# Mutating a nanobody against a Streptomyces sigma-70 region 2 domain

A tryptophan on one of the target's helices offered its broad indole ring to a cluster of nanobody side chains. The target was an RNA polymerase sigma-70 region 2 domain-containing protein from Streptomyces, possibly represented by a single domain. All structures here were predicted, and every verdict on binding was computed from their interfaces rather than measured.

Target sequence: MELSLRPRIRAGDPQAFACLFEDHAHAVYGHAVQLTEDRSTAEDVVSLTFLEAWRLRELLPDAEVSDDAGDGLRAWLFGIATNVLRNTRRSARRHRAALGVAL

Starting nanobody: QVQLVESGGGLVQAGGSLRLSCAASGRTDNIFMYGWFRQAPGKEREFVAVVFVESGSTDYAHSVKGRFTISRDNAKNTVYLQMNSLKPEDTAVYYCAVFVFREVGKLHLYWGQGTQVTVSS

Folding the sequences together gives this model.
């Protein structure tokens, strides 16, 4: 409990990343479904979004003064998801093993 | 569940090399990411290296980049950490970890028991 969530995510703390995923994965999925209207593509987008969030972790924005409950984290993840979606047509293969979920 | 067994730790002189192994068993079909983490006495556990299962992409802590290499043997569900040019500050217990998807909104983190690496000056 020494650090807030954002610095722990930037440092590559795996428990903080699990929390990020658990708090936001459903929202990222819903965002992707709205943009694609394809559930299988949305599943791939969730997996790739969190892969990219890990890779970009040091660029995670600082919290705003009025930011509570991770609203800025969700916006950041949605930005990543949008970029992932633009590239998904080039990577059409489903990531079933990585996602492992019946959606 | 997933069980992780690490091996390969030991005592080595500065400048030397070690190769750590981590064998995953159990429900391994939904592993998203393998990782190596380490904890020195009196310090927090820190990220060392990860490899993503589907893409094969890797990432490293800045302190080990260029010296450590993570790799994976897909057929054996085993991940390795090749540690070269070891320094006394690399002394720590090294832990293997995996992230497993269970369902949307569920990510489970499994840890090995750790293996001691000691680098003498």
């Amino acid at each position: 409990m020494e650090l807030s969530l954002r610095p722990r995510i930037r440092a590559g703390d795996p428990q903080a990343f699990a929390c990020l995923f658990e708090d936001h994965a459903h929202a990222v999925y819903g965002h992707a479904v709205q943009l694609t209207e394809d559930r299988s593509t949305a599943e791939d987008v969730v997996s790739l979004t969190f892969l990219e969030a890990w890779r970009l972790r040091e660029l995670l924005p600082d919290a705003e003064v009025s930011d509570d409950a991770g609203d800025g984290l969700r916006a950041w993840l949605f930005g990543i998801a949008t970029n992932v979606l633009r590239n998904t047509r080039r990577s059409a293969r489903r990531h079933r093993a990585a996602l492992g979920v019946a959606l | 569940q997933v069980q992780l067994v690490e091996s390969g730790g030991g005592l080595v002189q500065a400048g030397g090399s070690l190769r750590l192994s981590c064998a995953a068993s159990g429900r391994t079909d939904n592993i998203f990411m393998y990782g190596w983490f380490r904890q020195a006495p009196g310090k927090e556990r820190e990220f060392v290296a990860v490899v993503f299962v589907e893409s094969g992409s890797t990432d490293y802590a800045h302190s080990v980049k260029g010296r450590f290499t993570i790799s994976r043997d897909n057929a054996k569900n085993t991940v390795y950490l090749q540690m070269n040019s070891l320094k006394p500050e690399d002394t720590a217990v090294y832990y293997c970890a995996v992230f497993v998807f269970r369902e949307v909104g569920k990510l489970h983190l499994y840890w090995g028991q750790g293996t001691q690496v000691t680098v003498s000056s």

Residues were numbered sequentially along each chain, not by an antibody scheme. The tryptophan, target W54, met binder M33, F47, V50 and F52. Binder F37, F99, L109 and W111 gathered around target P14, while the CDR3 loop also reached target F21, E22, H26 and Y29. Each round tested one mutation on the incumbent, the best design up to that point.

## Round 1: F101S

F101S, in CDR3, was predicted to leave binding about the same. The phenylalanine had rested against target F21, which the small, polar serine only grazed. That aromatic contact apparently contributed little, and the starting design remained the incumbent.

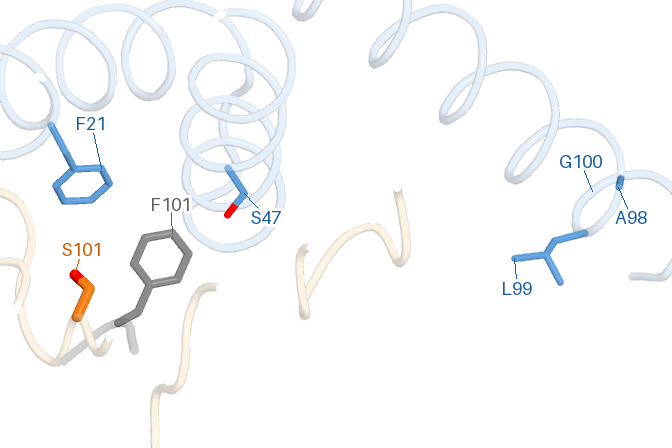
F101S near target F21 and S47, with the old side chain in gray, the new one in orange and target residues in blue. Dashes in these pictures mark polar contacts in a single prediction; only those that persist from model to model count as bonds in the text.

## Round 2: D29S

The CDR1 mutation D29S came out level in the prediction and was not kept. Neither aspartate nor serine made a lasting contact with the target, which probably explains why removing the negative charge mattered so little.

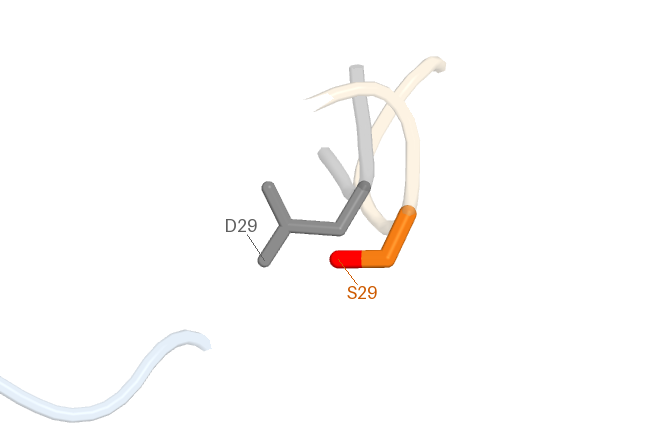
D29S, with no target residue close enough to be drawn.

## Round 3: K106I

K106I, in CDR3, was expected to reduce affinity and was discarded. Lysine had brushed target F21 and E22, whereas isoleucine brushed only F21. A positive charge near the acidic E22 may have been useful even without close contact.

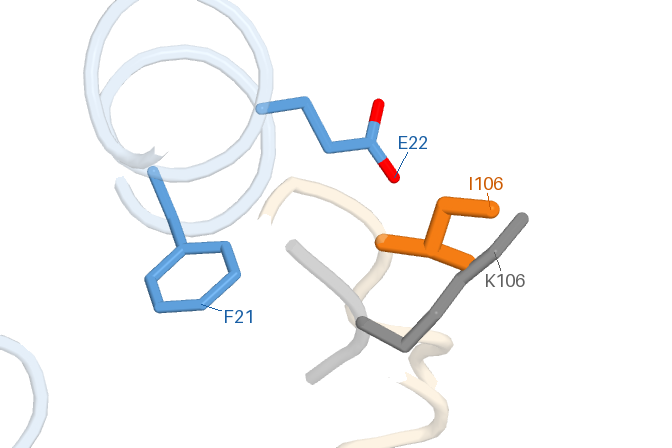
K106I beside target F21 and E22.

## Round 4: S57I

With S57I in CDR2, the design came out ahead in the prediction. Serine had scarcely reached target R55, but isoleucine settled against it. Arginine has a hydrocarbon stem beneath its charged tip, a plausible partner for a nonpolar side chain. Although the backbone hydrogen bond between binder L107 and target E22 disappeared, this variant became the incumbent.

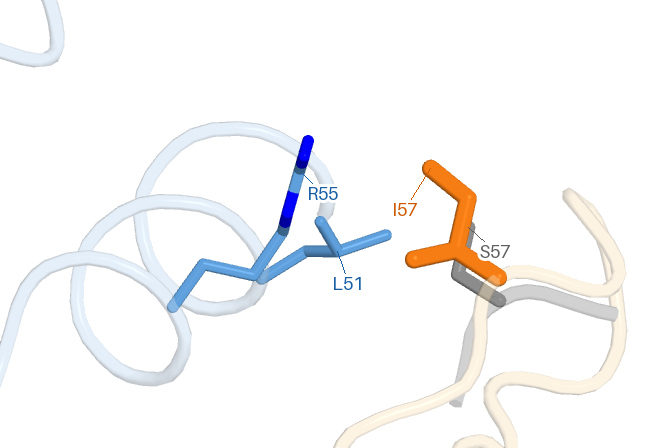
S57I with target L51 and R55.

## Round 5: L107H

The CDR3 mutation L107H was predicted to impair binding severely. Leucine had lain against target F21; with histidine, the nanobody could not be placed reliably. A polar ring may have been a poor substitute for an aliphatic chain, though no trustworthy contacts were available to confirm this. L107 stayed.

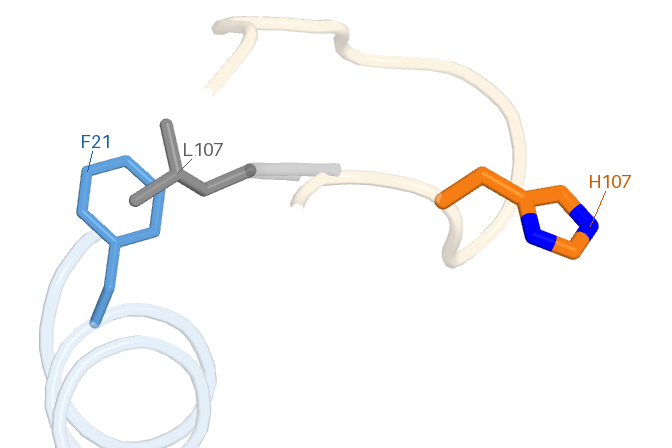
L107H near target F21, with the variant laid onto the earlier design's pose.

## Round 6: F52T

F52T, in CDR2, fell far behind the incumbent in the prediction and was dropped. Phenylalanine had covered target L51 and W54, and the threonine variant had no dependable binding pose. Threonine was probably too short and polar to stand in for the ring on this hydrophobic patch.

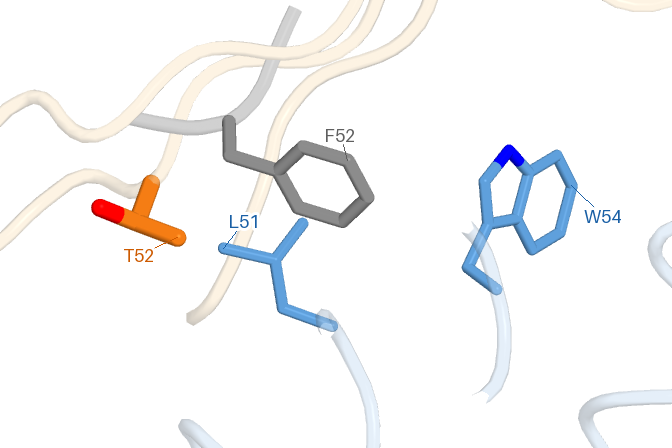
F52T beside target L51 and W54.

## Round 7: F32Q

Reduced affinity was expected from F32Q in CDR1. The ring had pressed against target S47 and L51, both of which glutamine merely skimmed, and binder L109 also lost its contact with target Q15. A polar amide presumably suited the surface around L51 less well, so F32 was retained.

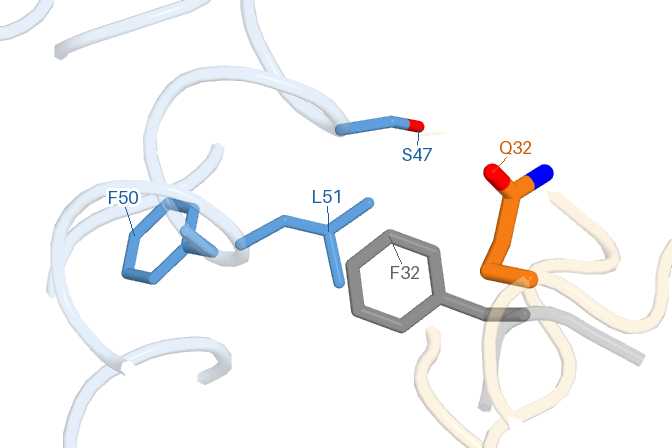
F32Q with target S47, F50 and L51.

## Round 8: V104F

V104F, in CDR3, made no clear difference to predicted binding. Valine had formed a backbone hydrogen bond with target H26 and leaned on Y29 and E43. Phenylalanine lay against H26 and Y29 without that bond, while binder F32 lost its packing against target S47. Gains and losses may have cancelled, and the incumbent stood.

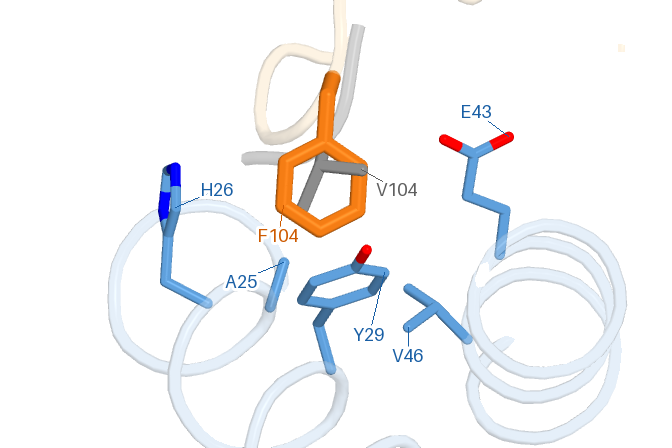
V104F among target H26, Y29 and E43.

## Round 9: F99Y

F99Y, in CDR3, was expected to reduce affinity sharply and was set aside. Phenylalanine had sat against target P14, but the tyrosine variant yielded no reliable pose. Tyrosine adds only a hydroxyl, suggesting that this spot had little tolerance for extra length or polarity.

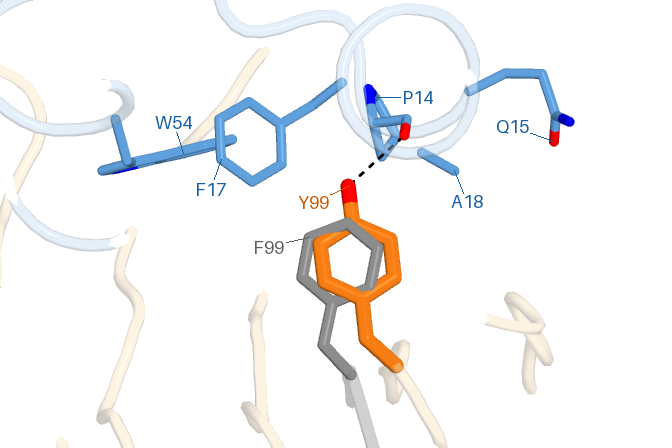
F99Y near target P14, F17, A18 and W54.

## Round 10: L109I

The CDR3 mutation L109I came out behind in the prediction. Leucine had contacted target P14 and Q15, while isoleucine contacted P14 and A18; binder F101 also came away from target S47. Moving the side chain's branch closer to the backbone may have disturbed the loop's fit. The incumbent kept its leucine.

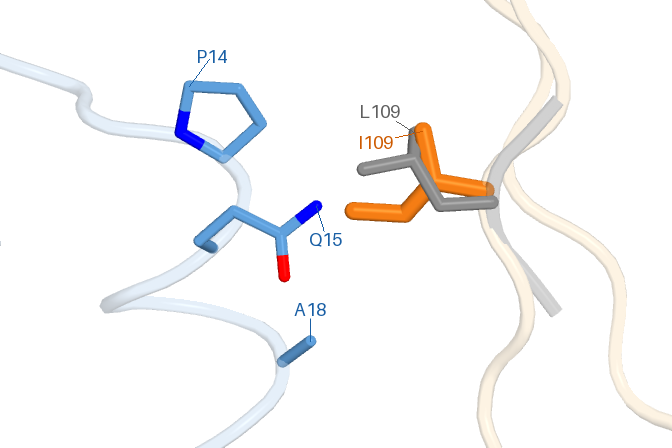
L109I with target P14, Q15 and A18, the old binder laid onto the new pose.

## Round 11: F52W

F52W, in CDR2, was predicted to impair binding and was not adopted. Phenylalanine had bridged target L51 and W54, whereas tryptophan met F50 and L51. Together with the threonine result, this suggested that the position needed a ring of suitable size to stay against W54.

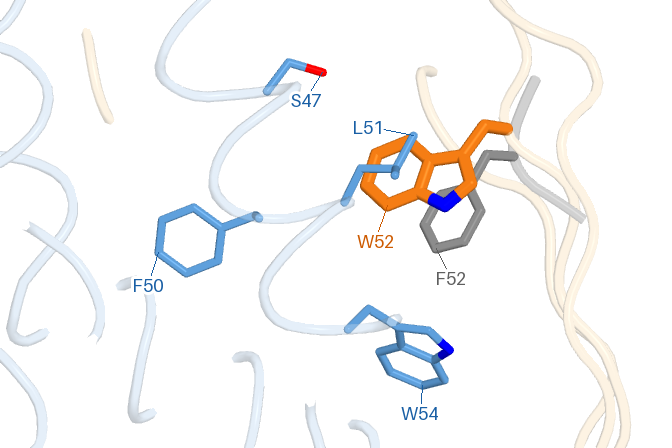
F52W among target F50, L51 and W54.

## Round 12: L107M

Little change in affinity was expected from L107M in CDR3. Methionine nestled against target F21 as leucine had, consistent with a flexible, nonpolar chain of similar volume doing the same job. The incumbent was unchanged.

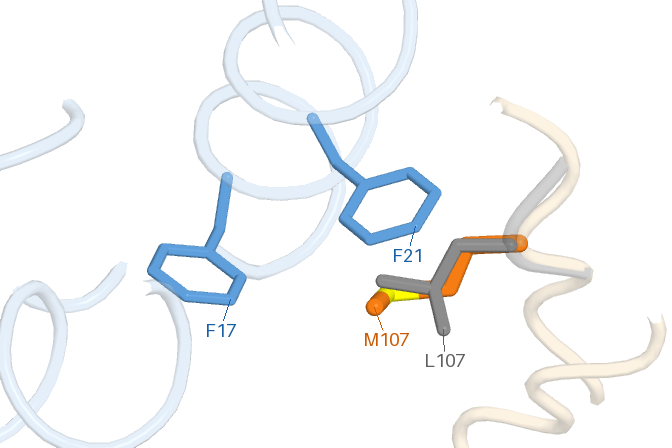
L107M beside target F17 and F21.

## Round 13: L107F

L107F came out far behind in the prediction and was rejected. Where leucine had fitted against target F21, phenylalanine left the nanobody's placement uncertain. Since methionine was tolerated and histidine was not, a rigid ring seemed to be the wrong shape here, even a hydrophobic one.

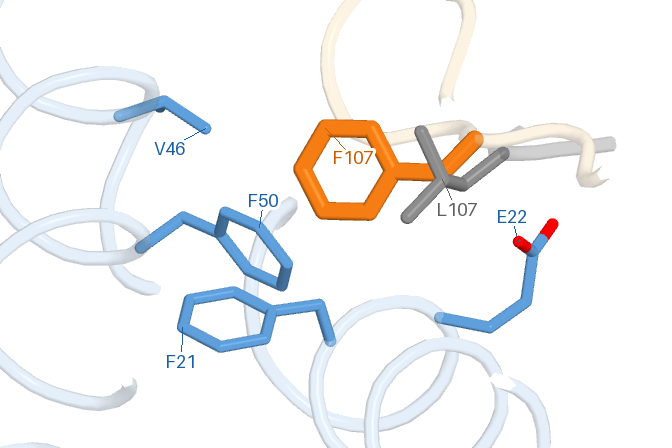
L107F with target F21, E22, V46 and F50.

## Round 14: G105F

G105F, in CDR3, was predicted to improve binding. Glycine had made only glancing contact with target F21, E22, A25 and H26. Phenylalanine spread across A25, H26 and Y29, probably covering helix surface that a residue without a side chain could not. Elsewhere, binder M33 gained contact with target W54, and binder V104 gave up target Y29. G105F joined S57I in the incumbent.

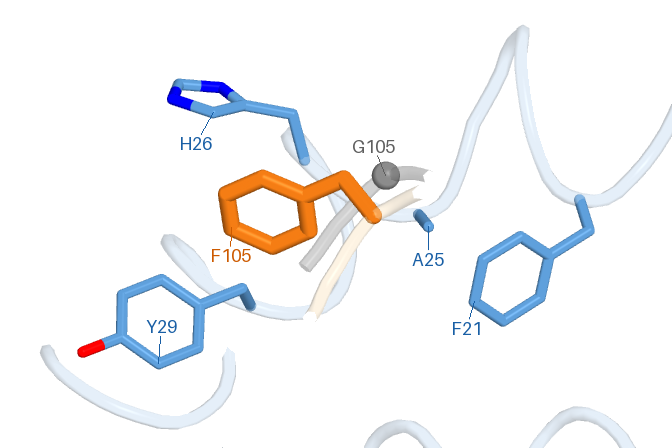
G105F near target F21, A25, H26 and Y29.

## Round 15: F99L

The CDR3 mutation F99L was expected to enhance affinity. Phenylalanine had pressed on target P14 and F17, yet leucine only grazed P14, F17 and A18, so its own contacts did not explain the gain. New packing appeared elsewhere: binder F32 on target F17, binder K106 on target E22, and binder L107 on target A18. A smaller residue may have let its neighbours settle closer, which would also fit the poor result with the larger tyrosine. F99L was carried forward.

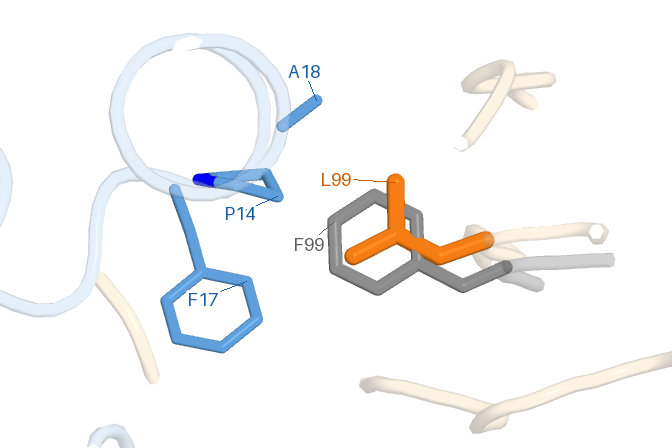
F99L with target P14, F17 and A18.

## Round 16: L107E

L107E was predicted to impair binding greatly and was discarded. Leucine had touched target F17, A18 and F21. Glutamate kept A18 and F21 but brought a negative charge close to target E22. Binder F32 shifted from target F17 to S47, binder K106 left E22, and binder F37 gained target W54. Charge repulsion and the cost of burying a carboxylate were likely causes.

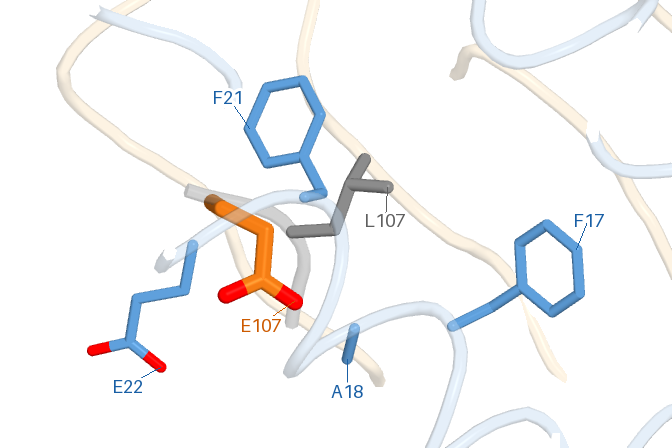
L107E among target F17, A18, F21 and E22.

## Round 17: K106R

In the prediction, K106R finished about even with the incumbent. Arginine lay against target E22 as lysine had and added a salt bridge to it. Such bridges compete with water and often add little, so either positive residue seemed adequate. K106 stayed.

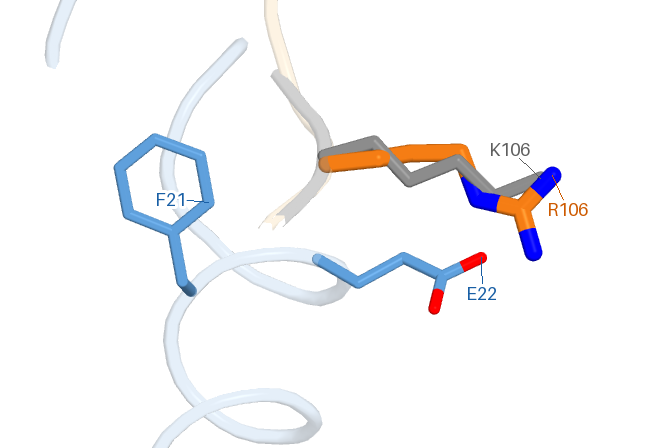
K106R beside target F21 and E22.

## Round 18: Y34M

Y34M, in CDR1, was expected to leave affinity essentially unchanged and was not kept. Neither side chain held a steady contact with the target, so the mutation presumably had little at the interface to alter.

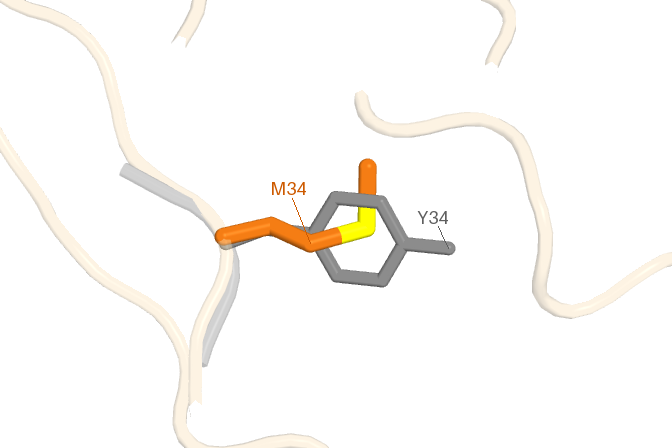
Y34M, with no target residue near enough to be shown.

## The final design: S57I, F99L and G105F

The best design carried S57I, F99L and G105F, and it came out far ahead of the starting nanobody in the prediction, with a confidently modelled interface.

Final sequence: QVQLVESGGGLVQAGGSLRLSCAASGRTDNIFMYGWFRQAPGKEREFVAVVFVESGITDYAHSVKGRFTISRDNAKNTVYLQMNSLKPEDTAVYYCAVLVFREVFKLHLYWGQGTQVTVSS

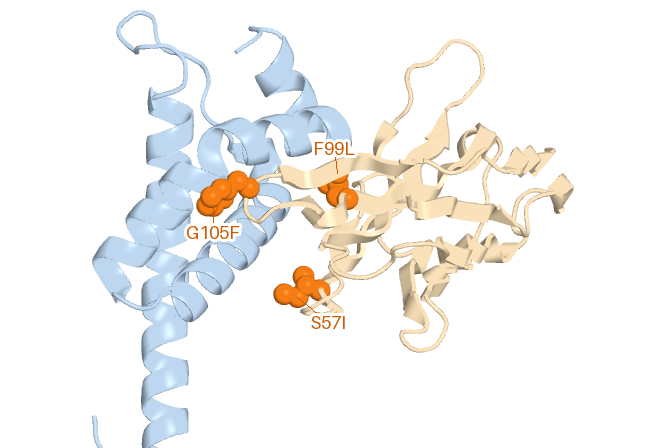
The whole final complex, with the target in pale blue, the binder in pale orange and the side chains changed by S57I, F99L and G105F as orange spheres.

## What this target wanted from a binder

The predictions favored a broad nonpolar surface laid over the target's helices. Binder M33, F47, V50 and F52 surrounded target W54, while binder F37, L109 and W111 enclosed target P14. Binder D59 added a hydrogen bond to target W54 and a salt bridge with R57, and binder H62 hydrogen-bonded to target E58. Of these binder positions, only 52 and 109 were tested, and they preferred their original phenylalanine and leucine.

Elsewhere on the binder, the predictions favored phenylalanine at 32 beside target L51, isoleucine at 57 against target R55, and phenylalanine at 105 across target A25, H26 and Y29. Binder position 99 did best with the smaller leucine, 107 with leucine or methionine against target F21, and 106 with a positive charge near target E22. The mutations tried at binder positions 29, 34, 101 and 104 made little difference.

The changes most worth avoiding in the binder were a ring or an acid at 107, tyrosine at 99 and a small polar residue at 52. Tryptophan at 52, glutamine at 32 and isoleucine at 106 or 109 also lowered predicted affinity. Hydrophobic side chains appeared to help only where their size and shape matched the surface beneath them.